# Reshaping a nanobody against a helix-turn-helix protein

A glycine, flanked by two leucines, sits where the target's chain turns out of an arginine-rich helix. With no side chain to cover it, its backbone lies open to a partner. The target is a helix-turn-helix domain-containing protein from an unclassified Hydrogenophaga, and the binder was a nanobody (VHH). All structures and outcomes here were computed, and no affinity was measured.

Target sequence: MNTFGRRFREERRRLGLIQQEIADATGLSKRAMGSYEREERSPDAEVLMRLIDLGMDVYYVLTGERVGTRLDLDPMQRSLLDDFERCSPEAQLELVKQAALMAKGVALPSSPPARKPKAKATAPSKQHKNG

Starting nanobody: QVQLVESGGGLVRTGGSLRLSCAASGSLSSDNAMKWYRQAPGLQREWIATITSDGEVVYASSVEGRFTGSRENEETVYLYLNNLEPEDTAVYYCEVADFETERVYWGQGTQVTVSS

Computed backbone of the complex, before any changes:
Amino acid sequence: MNTFGRRFREERRRLGLIQQEIADATGLSKRAMGSYEREERSPDAEVLMRLIDLGMDVYYVLTGERVGTRLDLDPMQRSLLDDFERCSPEAQLELVKQAALMAKGVALPSSPPARKPKAKATAPSKQHKNG
Amino acid sequence: QVQLVESGGGLVRTGGSLRLSCAASGSLSSDNAMKWYRQAPGLQREWIATITSDGEVVYASSVEGRFTGSRENEETVYLYLNNLEPEDTAVYYCEVADFETERVYWGQGTQVTVSS
């Protein structure tokens, strides 16, 4: 059965990590790492965050889905994303607001004023995410 | 036992590029991932990339988009360092784990120095 414990072990081995390396990086014992793989316990959020820092695809471990597999974009979706990326930050914010309104089916008589963009994309440029 | 040898480090100016290589020798199983780490002066060692046995590469967010890993074969991997900045100055290490013995092997490292 494709369980959390199996996916945890799969990801650990795919990344070339022995249980001791994960234990050292998370501050937990090697026995604790084994218990996650046997599904005797679940890691808490702090442990999951440290696993992300080691390159583990925590979304896959939790859900069984890989982002690329789940989010294969058709041509219309890809074109929309490309157009979005070419917009100014202010236009991007407005597009997000309009998409949210359209998705709810609610037309507001007047849109809220544009807000300061979230200072979010400090991540490096991405070429190979979750290889 | 396994030996790892990194090479390709050197002095380069800001915005420059380098290619690092790591060659493994010895009794390594054919399915091991090979990992790149770096350690800047006074800091803890930082994971930067993992190259799986299939050649898939997983990057730390700090280097994604600027560094590119690749696998030549079961024993040799590369790390291309592009658009280098002074903060990338570090000793770069290759690492592999052996699942049967539960041992981790490190190379001696190769120095990368990025000047303004």

Numbering runs sequentially along each chain, without an antibody scheme. The glycine is target G16, and in the starting model binder K35 in CDR1 hydrogen-bonded to its backbone. From the binder's CDR3, F99 covered the turn and E102 formed a salt bridge with target K30. From CDR2, E56 paired with target R14.

Each candidate carried substitutions in the binder and was compared with the incumbent, the best design up to that point.

## 1. Y59E + F99Y

Our model estimated that Y59E + F99Y diminished binding. Binder F99 had rested against target R13, G16, L17 and I18, while Y59 in CDR2 had no consistent contact. The candidate could not be placed reliably. Tyrosine's extra hydroxyl may have lacked a partner at the turn, though the new charge at 59 could also have mattered. The starting design remained the incumbent.

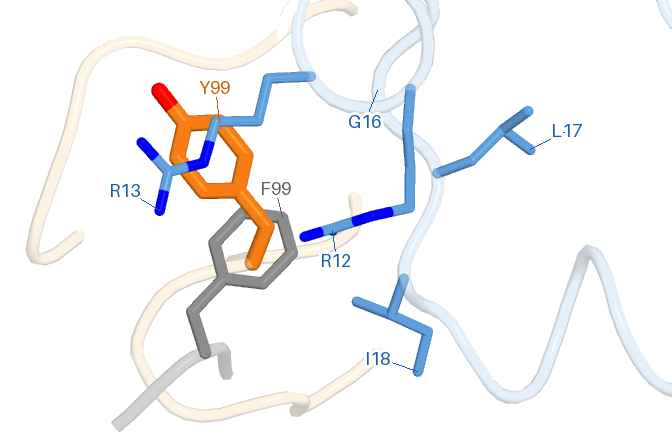
F99Y near target R13, G16, L17 and I18, with the old side chain gray, the new one orange and target residues blue. Here and below, any dashes link polar atoms that lie close in one sampled model; the text goes by what most predictions agree on, which may be fewer bonds.

## 2. A97E + F99M

In the A97E + F99M variant, the predicted interaction was greatly weakened. Binder A97 in CDR3 had only grazed target G16, I18 and E21. Glutamate would bring bulk and a like charge toward E21, while methionine replaced a rigid ring with a flexible chain. No dependable pose emerged to test either explanation, and both were dropped.

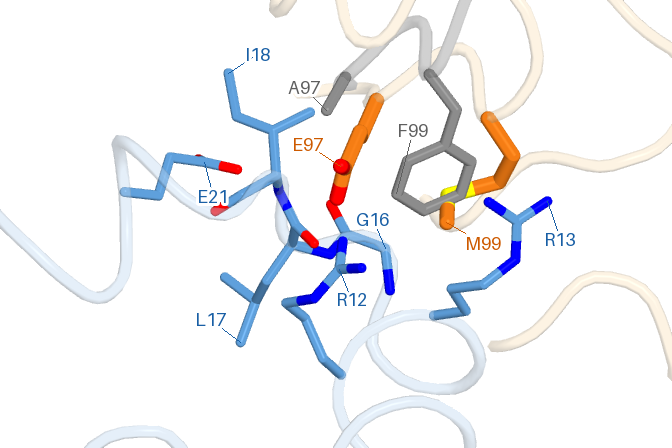
A97E + F99M overlaid on the earlier pose, near target G16, L17, I18 and E21.

## 3. V58E + T101V

V58E + T101V sent predicted binding down against the incumbent. Binder V58 in CDR2 had lain against target G55. In a different pose, E58 instead leaned on target R14 and formed a salt bridge with it. CDR3 position 101 had no lasting contact either way. A new ion pair was thus no guarantee of improvement, and the candidate was discarded.

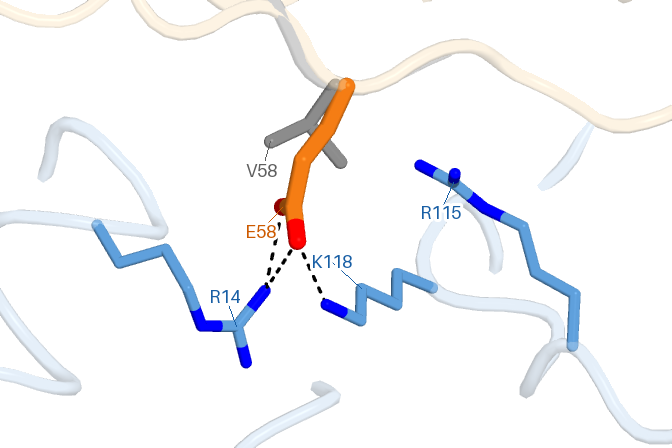
V58E near target R14, R115 and K118, with the old binder overlaid on the new pose.

## 4. E102S + V104I

With E102S + V104I in place, predicted binding fell. Serine removed the charge that had paired binder E102 with target K30, and isoleucine enlarged a CDR3 valine already touching target I18 and E21. Lost attraction or crowding could explain this, but the pose was too uncertain to tell. The incumbent stayed.

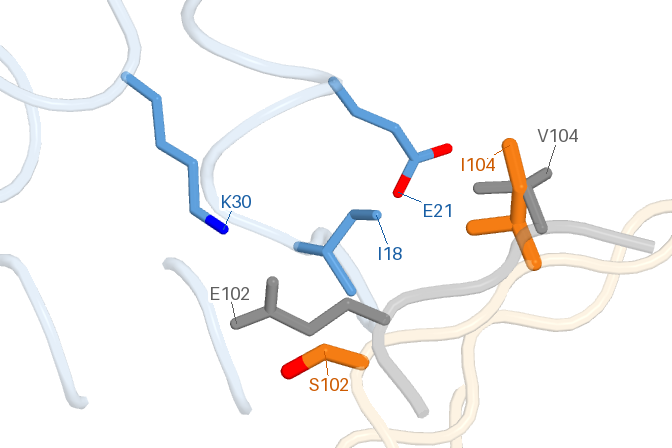
E102S + V104I overlaid on the earlier pose, near target I18, E21 and K30.

## 5. D54F + F99L

The predicted outcome for D54F + F99L, relative to the incumbent, was a gain. The pose shifted. Binder L99 kept the contacts with target R13, G16 and L17 but gave up I18, which binder E102 now touched. Position 54 in CDR2 had no stable contact as either aspartate or phenylalanine.

The smaller, still hydrophobic leucine may have let CDR3 settle better around the turn, although neither substitution was tested alone. This candidate became the incumbent, carrying F54 and L99 forward.

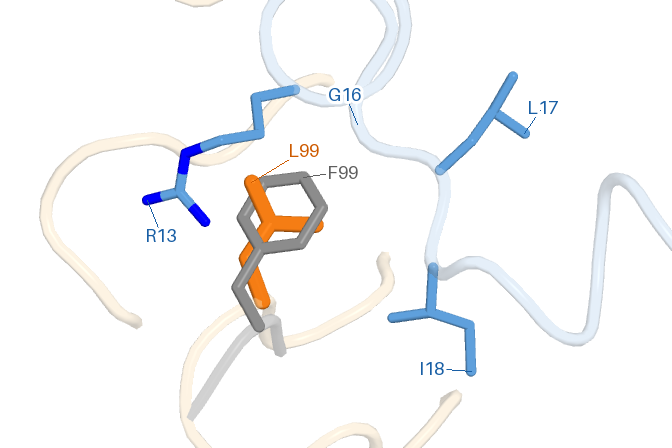
F99L near target R13, G16, L17 and I18, with the old binder overlaid on the new pose.

## 6. L99F + R103E

Adding L99F + R103E was expected to make binding much weaker. The leucine on target R13, G16 and L17 reverted to phenylalanine, and CDR3 position 103, which had no regular contact, reversed its charge. The model found no convincing placement. That fitted a preference for leucine, but the charge reversal could equally have disturbed the loop. Neither was kept.

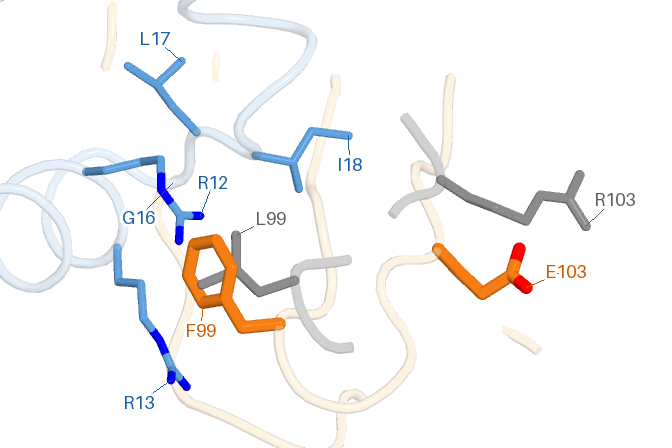
L99F + R103E, with target R13, G16, L17 and I18 drawn.

## 7. V58Q + V104Y

Our model estimated that V58Q + V104Y sharply diminished binding. Two compact binder valines, one against target G55 and the other against I18 and E21, became longer, more polar residues. Crowding was plausible at either spot, though the candidate's position was unresolved. Both valines stayed.

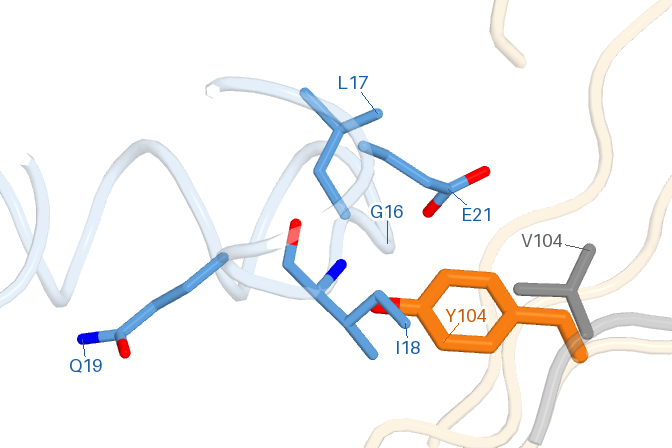
V104Y overlaid on the earlier pose, near target L17, I18, Q19 and E21.

## 8. K35F + V58Q

In the K35F + V58Q variant, the modelled interaction was severely weakened, with no trustworthy pose. Binder K35 had hydrogen-bonded to the backbone of target G16 and lain along L17, and a phenyl ring cannot donate that bond. Because Q58 again replaced the valine on target G55, the loss could not be assigned to the lysine alone. The incumbent held.

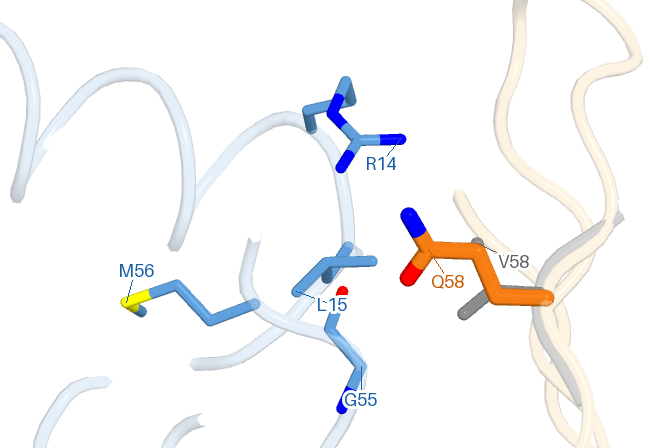
V58Q overlaid on the earlier pose, near target R14, L15, G55 and M56.

## 9. F54W + E102V

F54W + E102V drove predicted binding far below the incumbent's. Binder E102 had both touched target I18 and paired with K30, and valine offered neither its reach nor its charge. Tryptophan enlarged a CDR2 residue with no persistent contact. The model could not settle on a complex, leaving the cause open, and the pair was set aside.

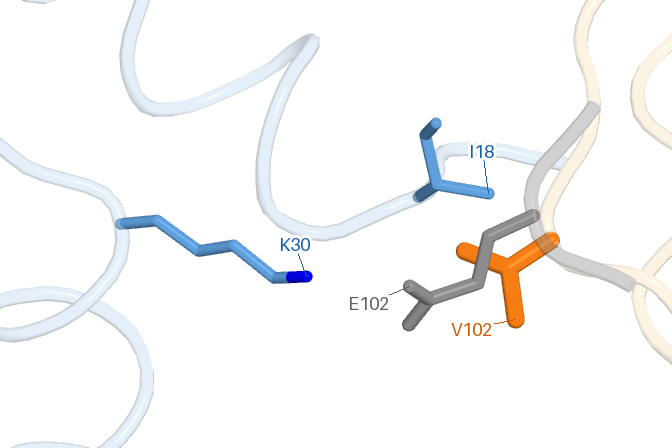
E102V overlaid on the earlier pose, near target I18 and K30.

## 10. E56Y + V58G

With E56Y + V58G in place, predicted binding rose. Binder position 56 gave up its salt bridge with target R14. The tyrosine instead lay across target D53, L54 and G55 and hydrogen-bonded to the D53 backbone. Binder G58 only brushed D53, so removing the valine from target G55 may have cleared room for the ring. The two effects were not separated.

The pose also shifted. Binder A33 in CDR1 now touched target G16 and formed a backbone-to-backbone hydrogen bond with it. Binder K35 lost its own bond to G16 and gained contact with target E21, while framework W47 left target D53 and G55. This candidate became the incumbent, adding Y56 and G58 to F54 and L99.

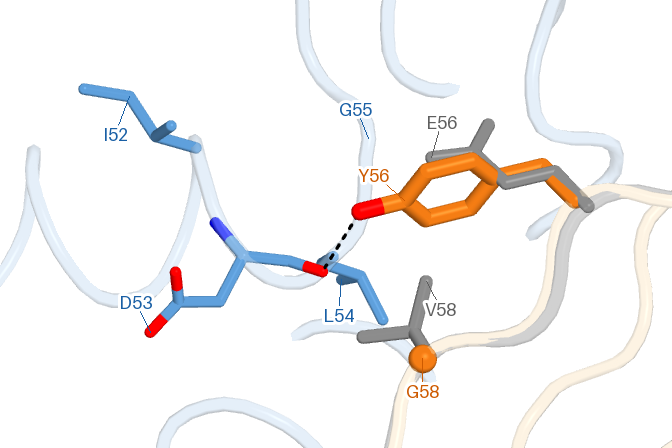
E56Y + V58G near target I52, D53, L54 and G55, with the old binder overlaid on the new pose.

## 11. A33T + L99Y

The computed outcome for A33T + L99Y was a large loss against the new incumbent. Binder A33 had been bonded to target G16, and L99 had covered G16 and L17. Both replacements added bulk and a hydroxyl, which may have obstructed the close approach that backbone pairing requires. No clear pose was obtained, and neither substitution was retained.

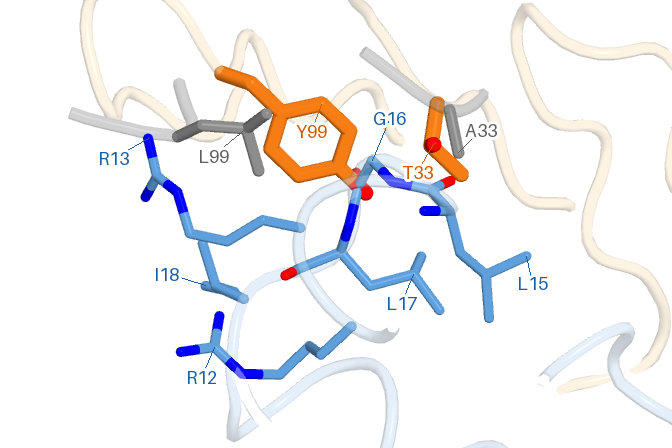
A33T + L99Y overlaid on the earlier pose, near target L15, G16, L17 and I18.

## 12. Y56E + L99F

Adding Y56E + L99F was expected to weaken binding greatly. Both positions reverted to their starting residues, and the binder adopted a different pose. Binder E56 held no consistent contact, forfeiting the tyrosine's hold on target D53 through G55. Binder F99 touched target R13 and G16 but not L17. Losing the tyrosine's contacts was a likely contributor, and the incumbent stayed.

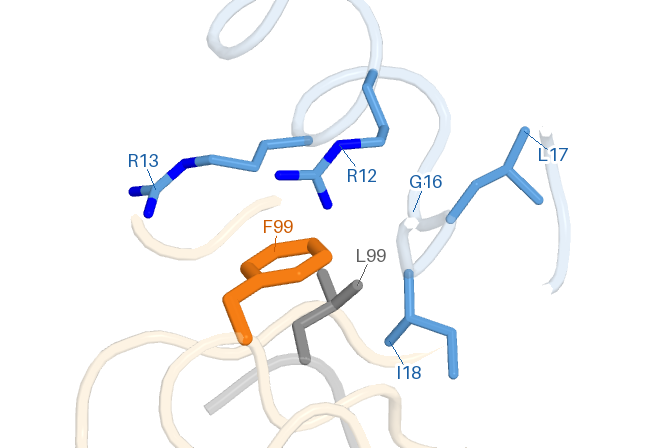
L99F near target R13, G16, L17 and I18.

## 13. Y56T + E100Q

Our model estimated that Y56T + E100Q reduced binding. Threonine kept a hydroxyl but lacked the ring's reach, skimming target L54 and G55 without bonding to D53. In CDR3, neutral Q100 lost the salt bridge that binder E100 had made with target R13. A new hydrogen bond from the binder's A97 backbone to target E21 apparently did not compensate, and the candidate was dropped.

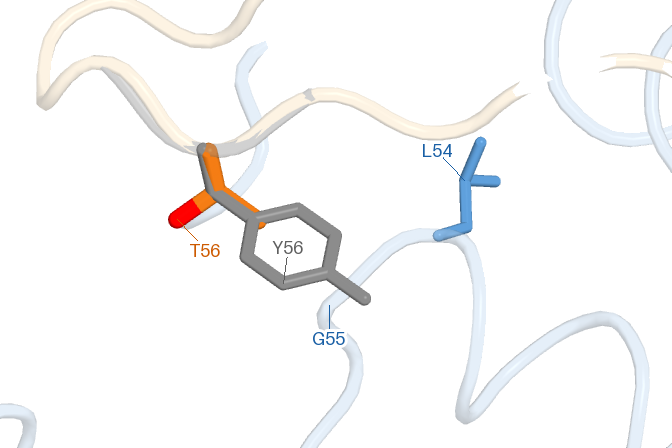
Y56T near target L54 and G55, with the old binder overlaid on the new pose.

## 14. D31E + A97Y

In the D31E + A97Y variant, the predicted interaction was much weakened. Binder D31 in CDR1 had made only glancing contact with target L15 and G16, while A97 sat against I18. Lengthening the acid was the milder change, whereas tyrosine may not have fitted an alanine's space. With the pose uncertain, this remained an inference. Neither was adopted.

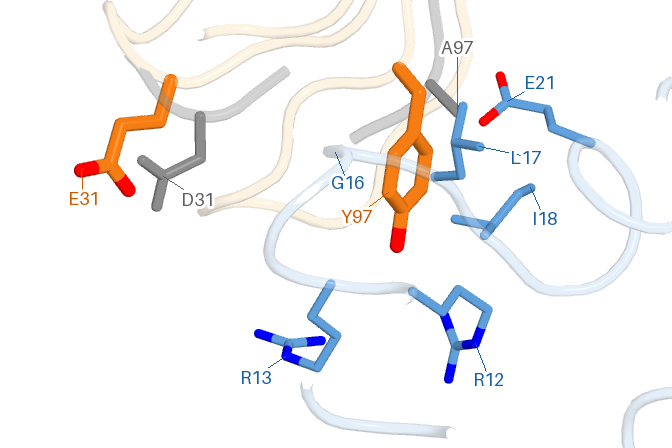
D31E + A97Y overlaid on the earlier pose, near target R13, G16, I18 and E21.

## 15. T52V + D98L

T52V + D98L left predicted binding far below the incumbent's. Binder V52 in CDR2 touched target L15 as threonine had, L98 in CDR3 grazed target I18 as aspartate had, and L99 even gained contact with target R13. These contacts did not explain the loss. The original polar groups may have helped shape the binder's own loops, and both were retained.

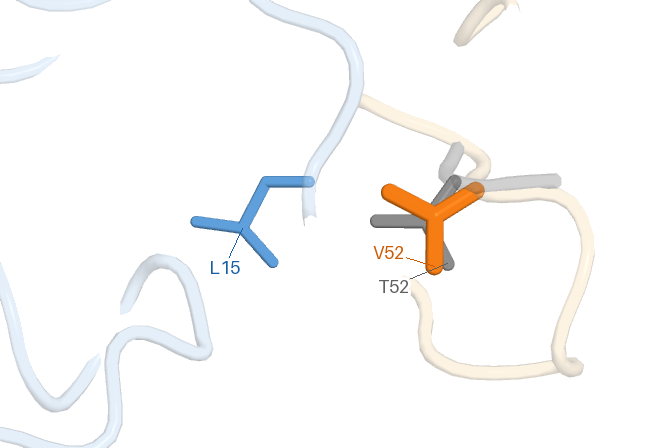
T52V beside target L15.

## 16. T52N + F54L

With T52N + F54L in place, predicted binding fell steeply. In a shifted pose, binder position 52 left target L15 to touch R14 and hydrogen-bond to its backbone. Binder L54 lost the contact with R14 that F54 made in the incumbent.

Binder D31 and E102 gained salt bridges with target R13 and R12, respectively. Binder K35 regained its bond to target G16 but left L17 and E21, and the A33 backbone bond disappeared. The new polar contacts seemed a poor exchange for the earlier fit around the turn, and the incumbent held.

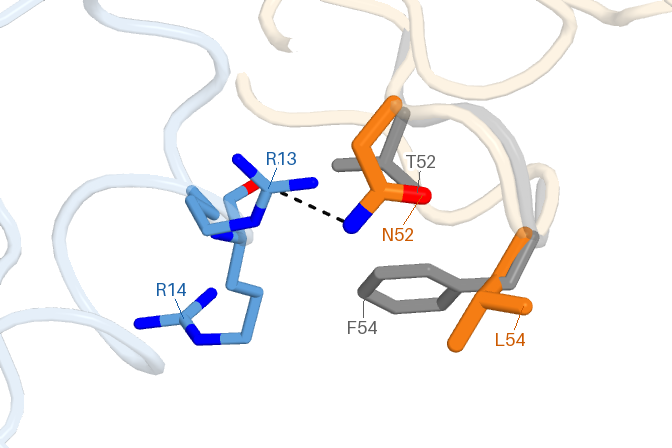
T52N + F54L near target R13 and R14, with the old binder overlaid on the new pose.

## 17. D31S + F54Y

The modelled outcome for D31S + F54Y was a loss relative to the incumbent. Binder S31 still brushed target G16 but no longer L15. Binder Y54 hydrogen-bonded to target R14, where phenylalanine had lain against it. Such a bond competes with water and may have been worth less than the packing, though removing D31's charge could also have contributed. Neither was carried forward.

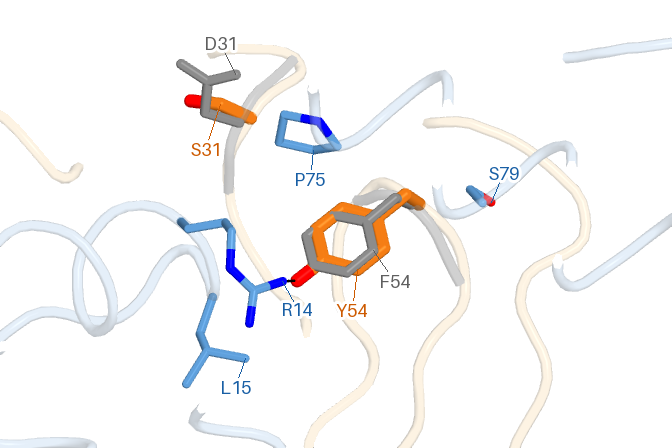
D31S + F54Y near target R14 and L15, with the old binder overlaid on the new pose.

## 18. Y56T + A97N

Adding Y56T + A97N was expected to make binding far weaker. Threonine again removed the binder ring that spanned target D53 through G55, and asparagine put a larger, polar group where A97 met target I18. No reliable complex emerged. The loss exceeded that with Y56T + E100Q, suggesting that position 97 was sensitive. The incumbent was unchanged.

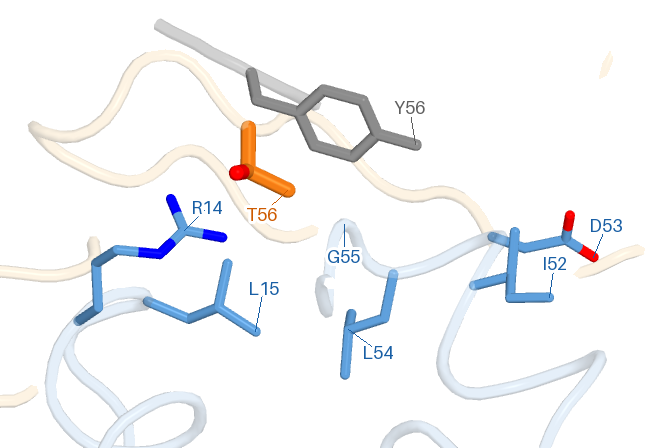
Y56T overlaid on the earlier pose, near target I52, D53, L54 and G55.

## The resulting design

The best design was candidate 10, carrying D54F + E56Y + V58G + F99L. It was predicted to bind far better than the starting nanobody, with moderate confidence in the modelled interface.

Final nanobody: QVQLVESGGGLVRTGGSLRLSCAASGSLSSDNAMKWYRQAPGLQREWIATITSFGYVGYASSVEGRFTGSRENEETVYLYLNNLEPEDTAVYYCEVADLETERVYWGQGTQVTVSS

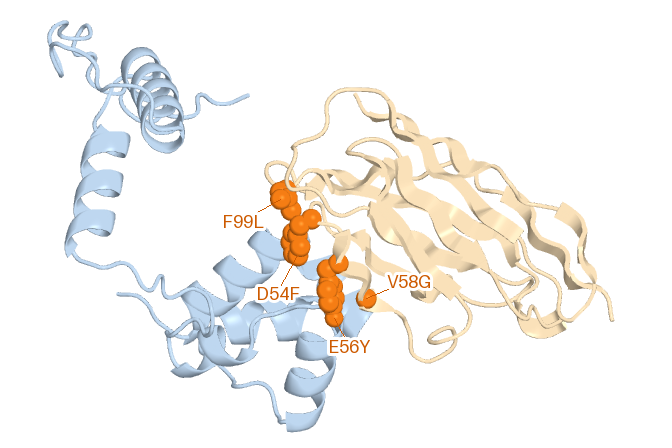
The whole final complex, with the target pale blue, the binder pale orange and side chains that differ from the start as orange spheres.

## What this target wants from a binder

The predictions favored a close fit around the target's G16 turn. Binder A33 supplied backbone pairing with G16, L99 a moderately sized hydrophobic cover for G16 and L17, and A97 a small side chain against I18. Binder T52 and T50 rested on the target's L15 and L17, respectively.

At the second patch, target D53 through G55, they favored tyrosine at binder 56, offering both a ring and a backbone hydrogen bond, together with glycine at 58. Phenylalanine at binder 54 lay against target R14.

Polar contacts completed the modelled interface. Binder K35 paired with target E21, E100 paired with target R13, and framework Y37 hydrogen-bonded to target D24. Framework W47 covered target D24, A25 and L54. Binder E102 touched target I18, though its earlier bridge to K30 was absent. Binder E95 remained near the like-charged target E21, and no candidate changed it.

The predictions disfavored candidates with larger residues at binder 33, 97 or 104, rings at 99, long polar side chains at 58, or replacements for T52, E102 or Y56. Since substitutions always came in pairs, these preferences are inferences. Extra salt bridges or hydrogen bonds did not by themselves signal better predicted binding, so the models favored keeping the fit across both patches over collecting new polar contacts.